# Nanobody mutations against a YolD-like protein

The target was a bacterial YolD-like protein: MSDRARQFMPFSPLKGYYDLIEKCERIKEPKIELTEDMLEIISQKLNKIEKGIMIKVKYYDVDSYVEIEGMISNIDKIYNNLTVIKTVIKFEDIYDISFV

The starting nanobody, numbered sequentially like the target, was: QVQLVESGGGLVQAGGSLRLSCAASGSNAIILYMGWYRQAPGKQRELVATIGSLGKTKYADSVKGRFTISRDNAKNTVYLQMNSLKPEDTAVYYCRHVVLVGMTLRRYWGQGTQVTVSS

Co-folded model of the target and the binder:
Amino acid sequence: MSDRARQFMPFSPLKGYYDLIEKCERIKEPKIELTEDMLEIISQKLNKIEKGIMIKVKYYDVDSYVEIEGMISNIDKIYNNLTVIKTVIKFEDIYDISFV
Amino acid sequence: QVQLVESGGGLVQAGGSLRLSCAASGSNAIILYMGWYRQAPGKQRELVATIGSLGKTKYADSVKGRFTISRDNAKNTVYLQMNSLKPEDTAVYYCRHVVLVGMTLRRYWGQGTQVTVSS
């Protein structure tokens, strides 16, 4: 989630209002069917990750794509997810991984 | 360990229809793509149709409008409805699945099923 309203108001209910408006303005987008070539690239990148490295990951979150950057805190090969800081991301929802 | 079991091939007259099915068995795999390929005698194996996990389909130009691919995710099964069959559709039809096993993308093929279209 972006906080694009923080530049407007320091201490008012209006700041909370702008934060809510920004969430309502989040552009909804359909999940993209990745090509086999794109999936191969993601799989190759997944095999290079390990706990403790910094990545930037773009993934599908409920109704839109979100990009976060942070340290990998966990990789779960049984349940097919990874955790970036405290965000659990299913492998099947990943659009792109970049190494920082 | 994904195993593909194909059925539905056979001999059919031109203009007829066949429905191929291919069921996948295996543990905790995420099946990303399912598809059908075919190989006629003396020719290279060619794509017939694919269907992704979100239902997006792709067809060879030679089969568009006549063939329909579908999948049943609950049964891990892909289908190919083949209508208005022509003698040039005669081939061995192979099921293919693209599967994510842990973090590794793996590809599995069926053993093939013969489709013969008589004129």

All structures and outcomes here were computed, and none was tested experimentally.

## R107E

We began in the binder's CDR3, where Arg107 formed salt bridges with target Glu36 and Glu40. R107E was predicted to strongly disfavor binding relative to the starting design, our first reference. No reliable complex emerged, probably because the mutation put a negative charge against an acidic helix.

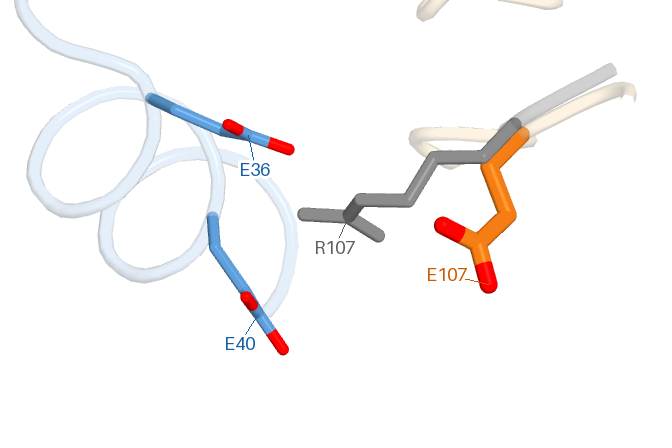
R107E beside target Glu36 and Glu40, with the old side chain gray, the new one orange and target residues blue. Only one of the repeated predictions is pictured each time, with dashes for its possible hydrogen bonds; only those that persist from model to model count as bonds in the text.

## S53R and L54Y

In CDR2, Ser53 and Leu54 hydrogen-bonded to target Glu33, and the leucine lay against target Lys31 and Glu33. Consider S53R with L54Y: predicted affinity rose, and this mutant became the reference. Arg53 reached target Glu92 with a salt bridge and a backbone hydrogen bond, while Tyr54 added contact with target Ile32. Either could have helped.

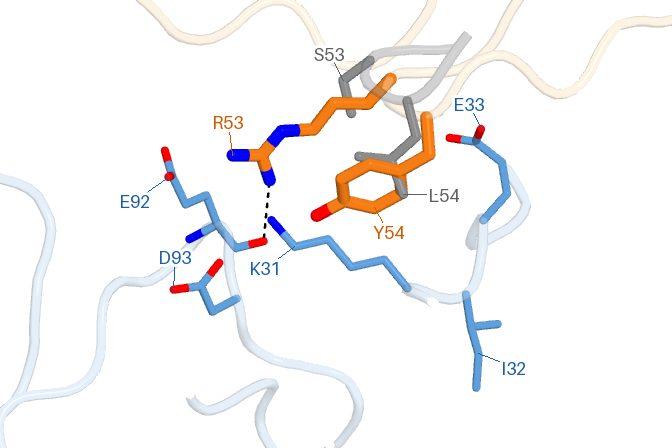
S53R and L54Y near target Lys31, Ile32, Glu33 and Glu92.

## K56G and M103L

The binder's Lys56 rested on target Glu33, and its Met103 sat among target Leu46, Asn47, Ile49, Lys77 and Phe91. K56G with M103L was likely a setback for binding. Backbone hydrogen bonds survived at both positions, but Gly56 had no side chain to pack, and Leu103 missed target Ile49. Thinner packing was a plausible cause.

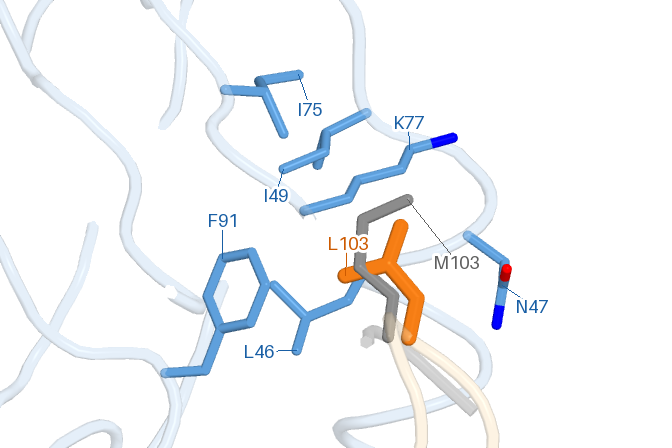
M103L among target Leu46, Asn47, Ile49, Lys77 and Phe91.

## R53Q and Y54S

Back in CDR2, Arg53 paired with target Glu92, and Tyr54 covered target Lys31 to Glu33. With R53Q and Y54S, modelled binding was weaker than for the reference. Ser54 hydrogen-bonded to target Glu33, but the salt bridge and ring packing vanished, as did backbone bonds from binder Gly55 and Lys56 to that glutamate. The loop had apparently loosened.

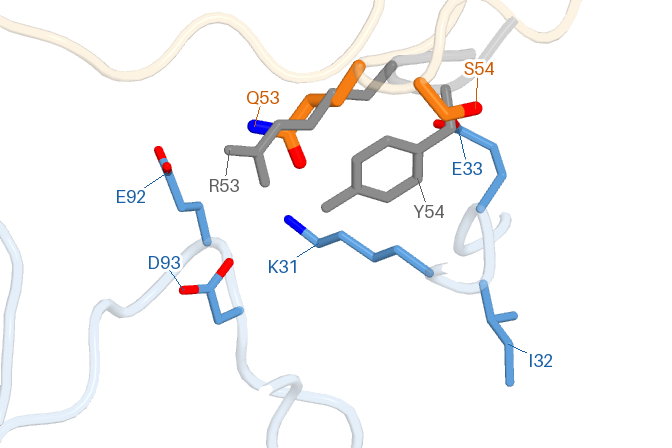
R53Q and Y54S near target Lys31, Ile32, Glu33 and Glu92.

## Y33I

In CDR1, Tyr33 hydrogen-bonded to the backbone of target Leu34 and touched target Leu34, Thr35 and Leu39. The Y33I substitution enhanced predicted affinity and gave us a new reference. Ile33 gave up the hydrogen bond and settled against target Glu36 and Leu39. A compact, nonpolar side chain perhaps fitted the start of this helix better.

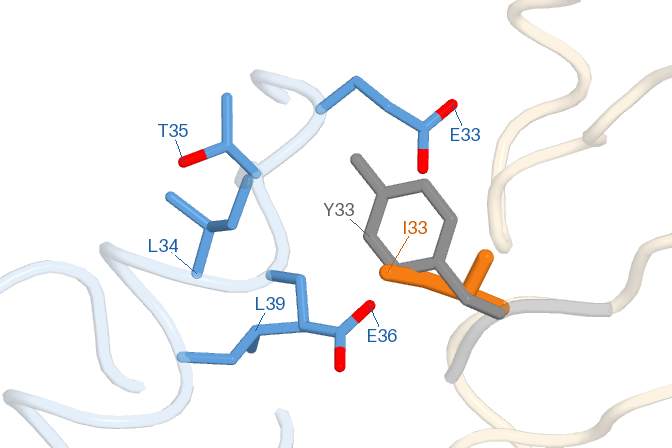
Y33I beside target Leu34, Thr35, Glu36 and Leu39.

## I33R and R107N

The binder's Ile33 now contacted target Glu36 and Leu39, while its Arg107 bridged target Glu36 and Glu40. Together, I33R and R107N heavily disfavored binding in the model, leaving no trustworthy pose. Removing the salt bridges, placing a charge against the target's leucine, or both could have been responsible.

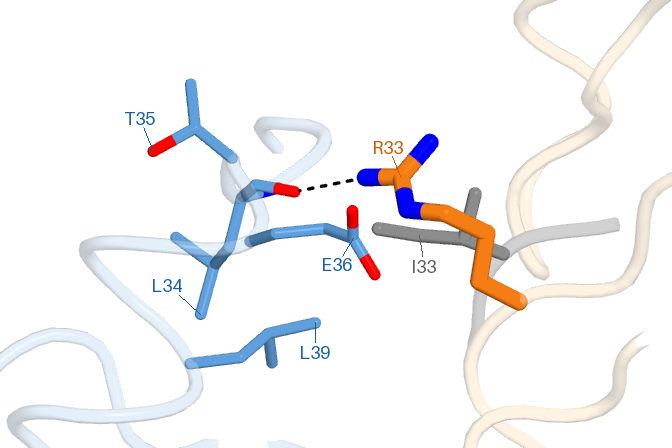
I33R near target Leu34, Thr35, Glu36 and Leu39.

## L100E

Next came Leu100, in CDR3, which leaned on target Phe91. With L100E, computed affinity fell far below the reference, and the binder could not be placed with confidence. A carboxylate presumably suited neither that hydrophobic contact nor the neighboring target Glu92.

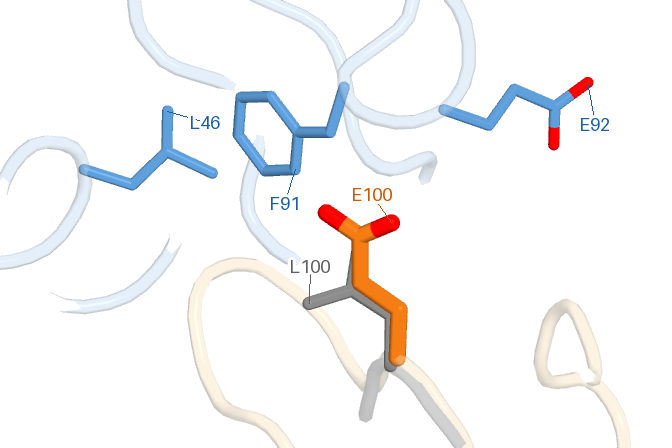
L100E laid onto the earlier design's pose, near target Leu46, Phe91 and Glu92.

## Y54N and L100F

The binder's Tyr54 lay along target Lys31 to Glu33, and its Leu100 met target Phe91. Y54N with L100F was likely a wash for binding. Asn54 traded contact with target Ile32 for a hydrogen bond to the Lys31 backbone. Phe100 kept target Phe91, added Ser43 and Leu46, and bonded through its backbone to Asn80. Both mutations may have been tolerated, or their effects may have cancelled.

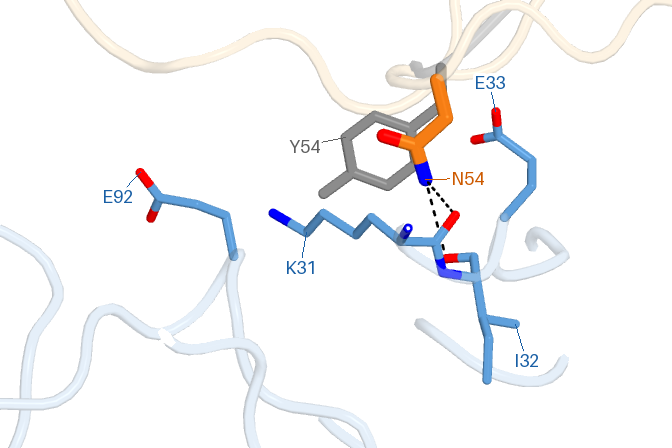
Y54N beside target Lys31, Ile32 and Glu33.

## M103N

The binder's Met103 touched target Leu46, Asn47, Lys77 and Phe91, with its backbone bonded to target Ser43 and Asn47. Predicted binding strength for M103N seemed level with the reference. Asn103 lost target Phe91 but still hydrogen-bonded to Ser43 and Asn47, and binder Gly102 gained a backbone bond to target Asn80. Polar contacts may have made up for the lost packing.

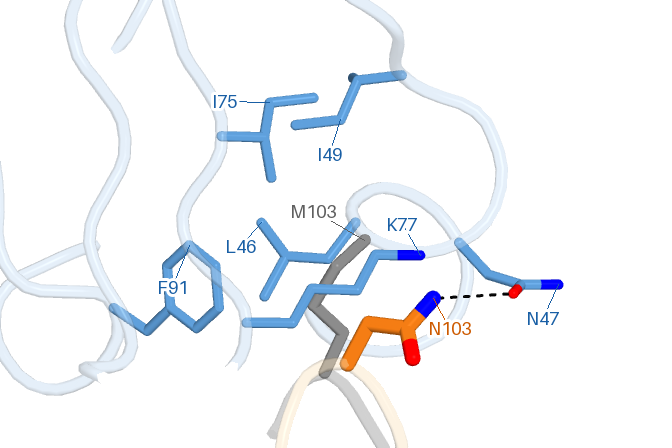
M103N among target Leu46, Asn47, Lys77 and Phe91.

## L105I and R107N

Along the target's helix, binder Leu105 lay on Leu39 and Glu40 and made a backbone bond to Ser43, while binder Arg107 paired with Glu36 and Glu40. L105I with R107N sharply reduced predicted affinity. Ile105 touched target Leu39 and Ser43 but lost the hydrogen bond and Glu40, and Asn107 only grazed target Glu36. The missing salt bridges were again suspects, though branching at position 105 could also have hurt.

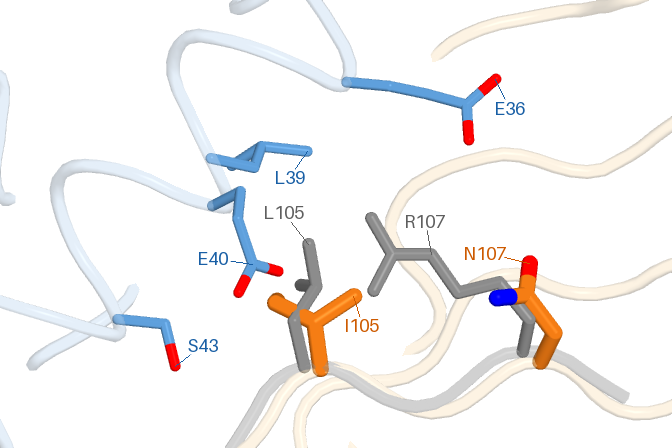
L105I and R107N facing target Glu36, Leu39, Glu40 and Ser43.

## R107H

Here Arg107, the binder's partner for target Glu36 and Glu40, was changed alone. R107H was predicted to disfavor binding. His107 scarcely reached target Glu36, and binder Val98 lost contact with it too. Histidine is shorter and mostly uncharged at neutral pH, so this site apparently needed arginine's reach and charge.

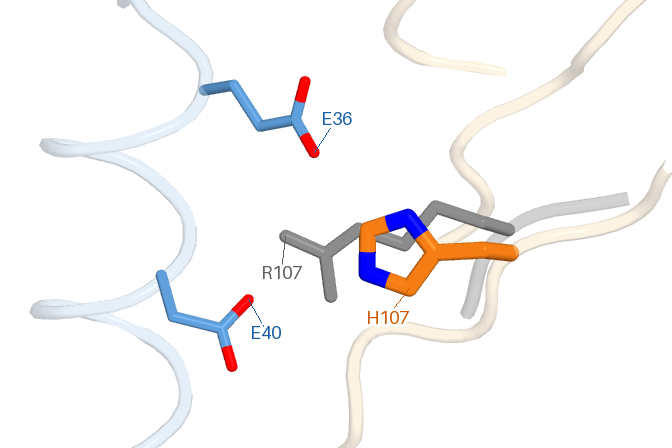
R107H facing target Glu36 and Glu40.

## Y54W

The binder's Tyr54 spanned target Lys31, Ile32 and Glu33. Consider Y54W: predicted affinity was neither raised nor lowered. Trp54 exchanged target Ile32 for Glu92 and kept the backbone bond to Glu33. The larger ring seemed to shift contacts without improving them.

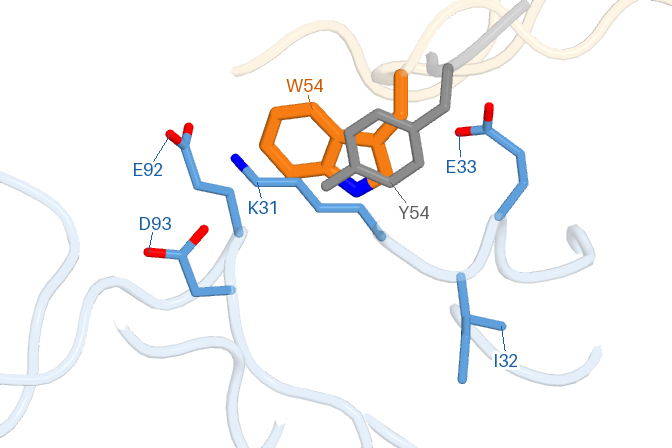
Y54W near target Lys31, Ile32, Glu33 and Glu92.

## G102D and M103L

In CDR3, Gly102 brushed target Lys77, Asn80 and Phe91, while Met103 sat against target Leu46, Asn47, Lys77 and Phe91. G102D with M103L likely left binding about unchanged. Asp102 only skimmed target Asn47 and Lys77, and Leu103 preserved the backbone bonds and most of the packing. This hinted that K56G had been the costly partner of M103L earlier, although neither was tried alone.

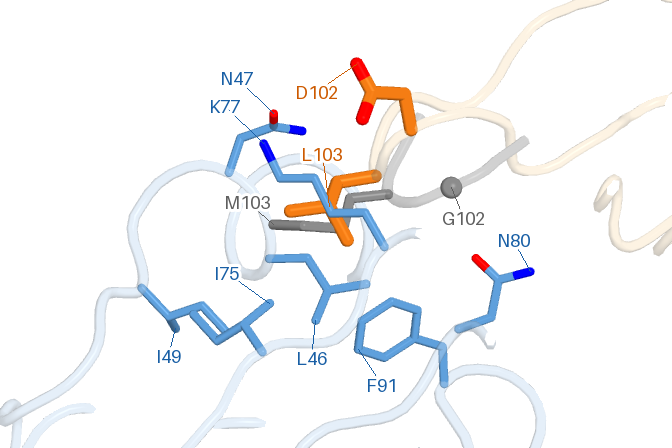
G102D and M103L near target Leu46, Asn47, Lys77, Asn80 and Phe91.

## L32F and G102D

In CDR1, Leu32 touched target Leu39, and in CDR3, Gly102 lay loosely by target Lys77, Asn80 and Phe91. With L32F and G102D, modelled binding was far stronger, and this mutant became the reference. Phe32 spanned target Leu39 and Glu92, whereas Asp102 hardly touched target Lys77. Binder Met103 gained target Ile75, and binder Tyr54 took over Arg53's bond to the target Glu92 backbone. The ring may have filled a gap between the target's helices, but its contribution was not isolated.

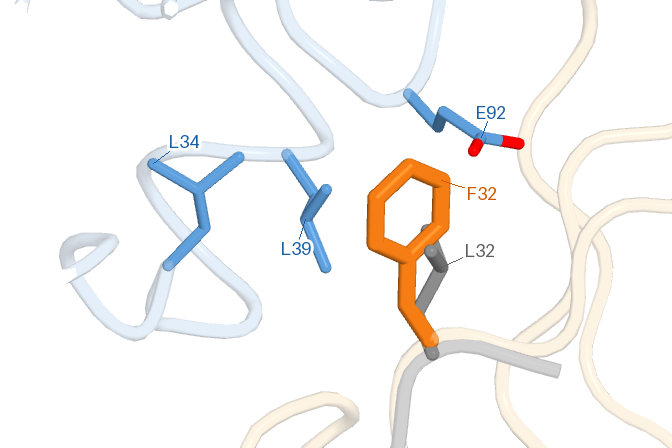
L32F among target Leu34, Leu39 and Glu92.

## G52D and D102E

The binder's Gly52 and Asp102 made only glancing contact with target Glu33 and Lys77, respectively. G52D with D102E reduced predicted affinity. Both new side chains stayed peripheral. Binder Lys58 gained a salt bridge to target Glu33, but binder Arg53 and Tyr54 lost their backbone bonds to it. An acid so near that glutamate may have disturbed CDR2.

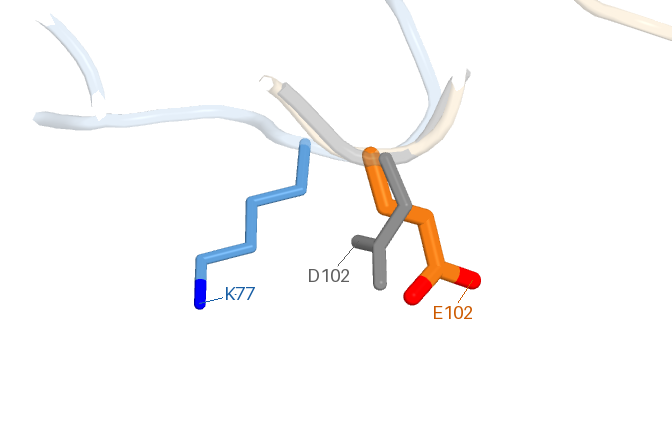
D102E near target Lys77.

## Y54V

The binder's Tyr54 now covered target Lys31 to Glu33 and hydrogen-bonded to the backbones or side chains of target Glu33 and Glu92. Y54V had a neutral influence on predicted binding. Val54 lost target Ile32 and Glu92 but retained its packing on Lys31 and Glu33 and its backbone bond to Glu33. The ring thus looked dispensable, pointing indirectly to Arg53 as the source of the earlier CDR2 gain.

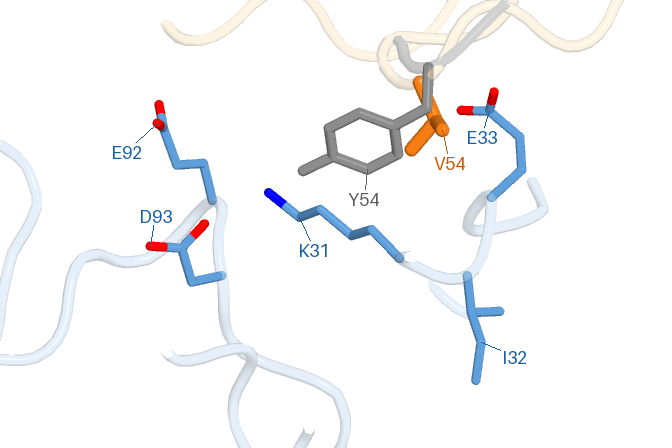
Y54V near target Lys31, Ile32, Glu33 and Glu92.

## N28M

In CDR1, Asn28 touched target Ile78 and made a backbone bond to target Asn80. With N28M, computed affinity stayed about where it was. Met28 lost the bond but lay against target Ile78 and Tyr79, apparently an even trade.

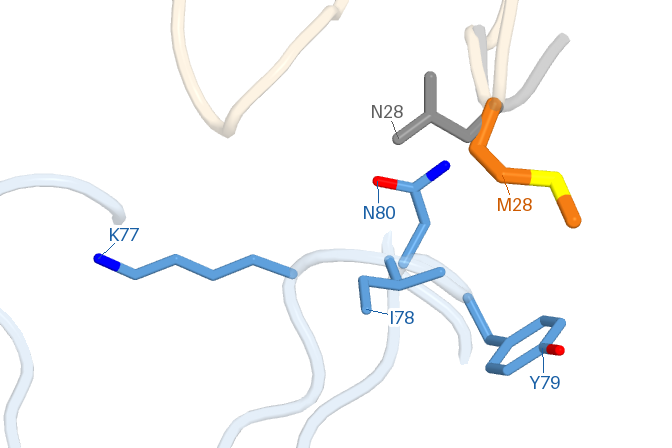
N28M beside target Ile78, Tyr79 and Asn80.

## What the predictions favored

The best design carried L32F, Y33I, S53R, L54Y and G102D, and was predicted to bind far better than the start, with a confidently modelled interface: QVQLVESGGGLVQAGGSLRLSCAASGSNAIIFIMGWYRQAPGKQRELVATIGRYGKTKYADSVKGRFTISRDNAKNTVYLQMNSLKPEDTAVYYCRHVVLVDMTLRRYWGQGTQVTVSS

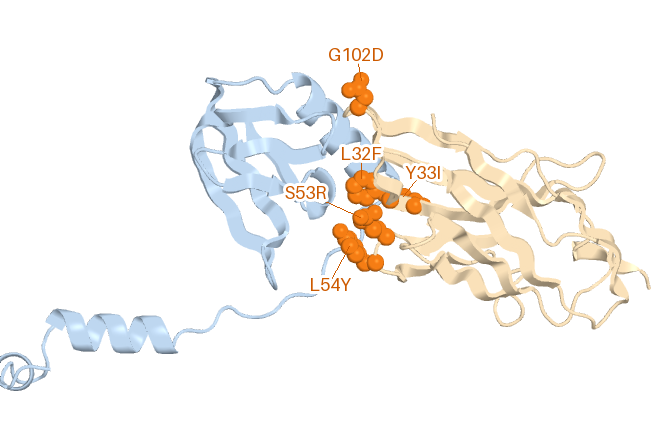
The final complex, with the target pale blue, the binder pale orange and the changed side chains as orange spheres.

The predictions favored positive charge facing the target's glutamates: binder Arg107 against Glu36 and Glu40, alongside Arg96 against Glu36, and probably Arg53 against Glu92. They also favored nonpolar side chains around target Leu39 and Phe91, with compact Ile33, aromatic Phe32, Leu105 and a hydrophobic residue at 100 on the binder. The backbone of binder residues 53 to 56 held target Glu33, and mutants that lost part of that grip fared worse.

Binder positions 28, 54 and 103 were more forgiving. The changes to avoid were replacing Arg107, putting an acid at binder position 100 or 107 and, less certainly, introducing an acid at 52, an arginine at 33 or a glycine at 56.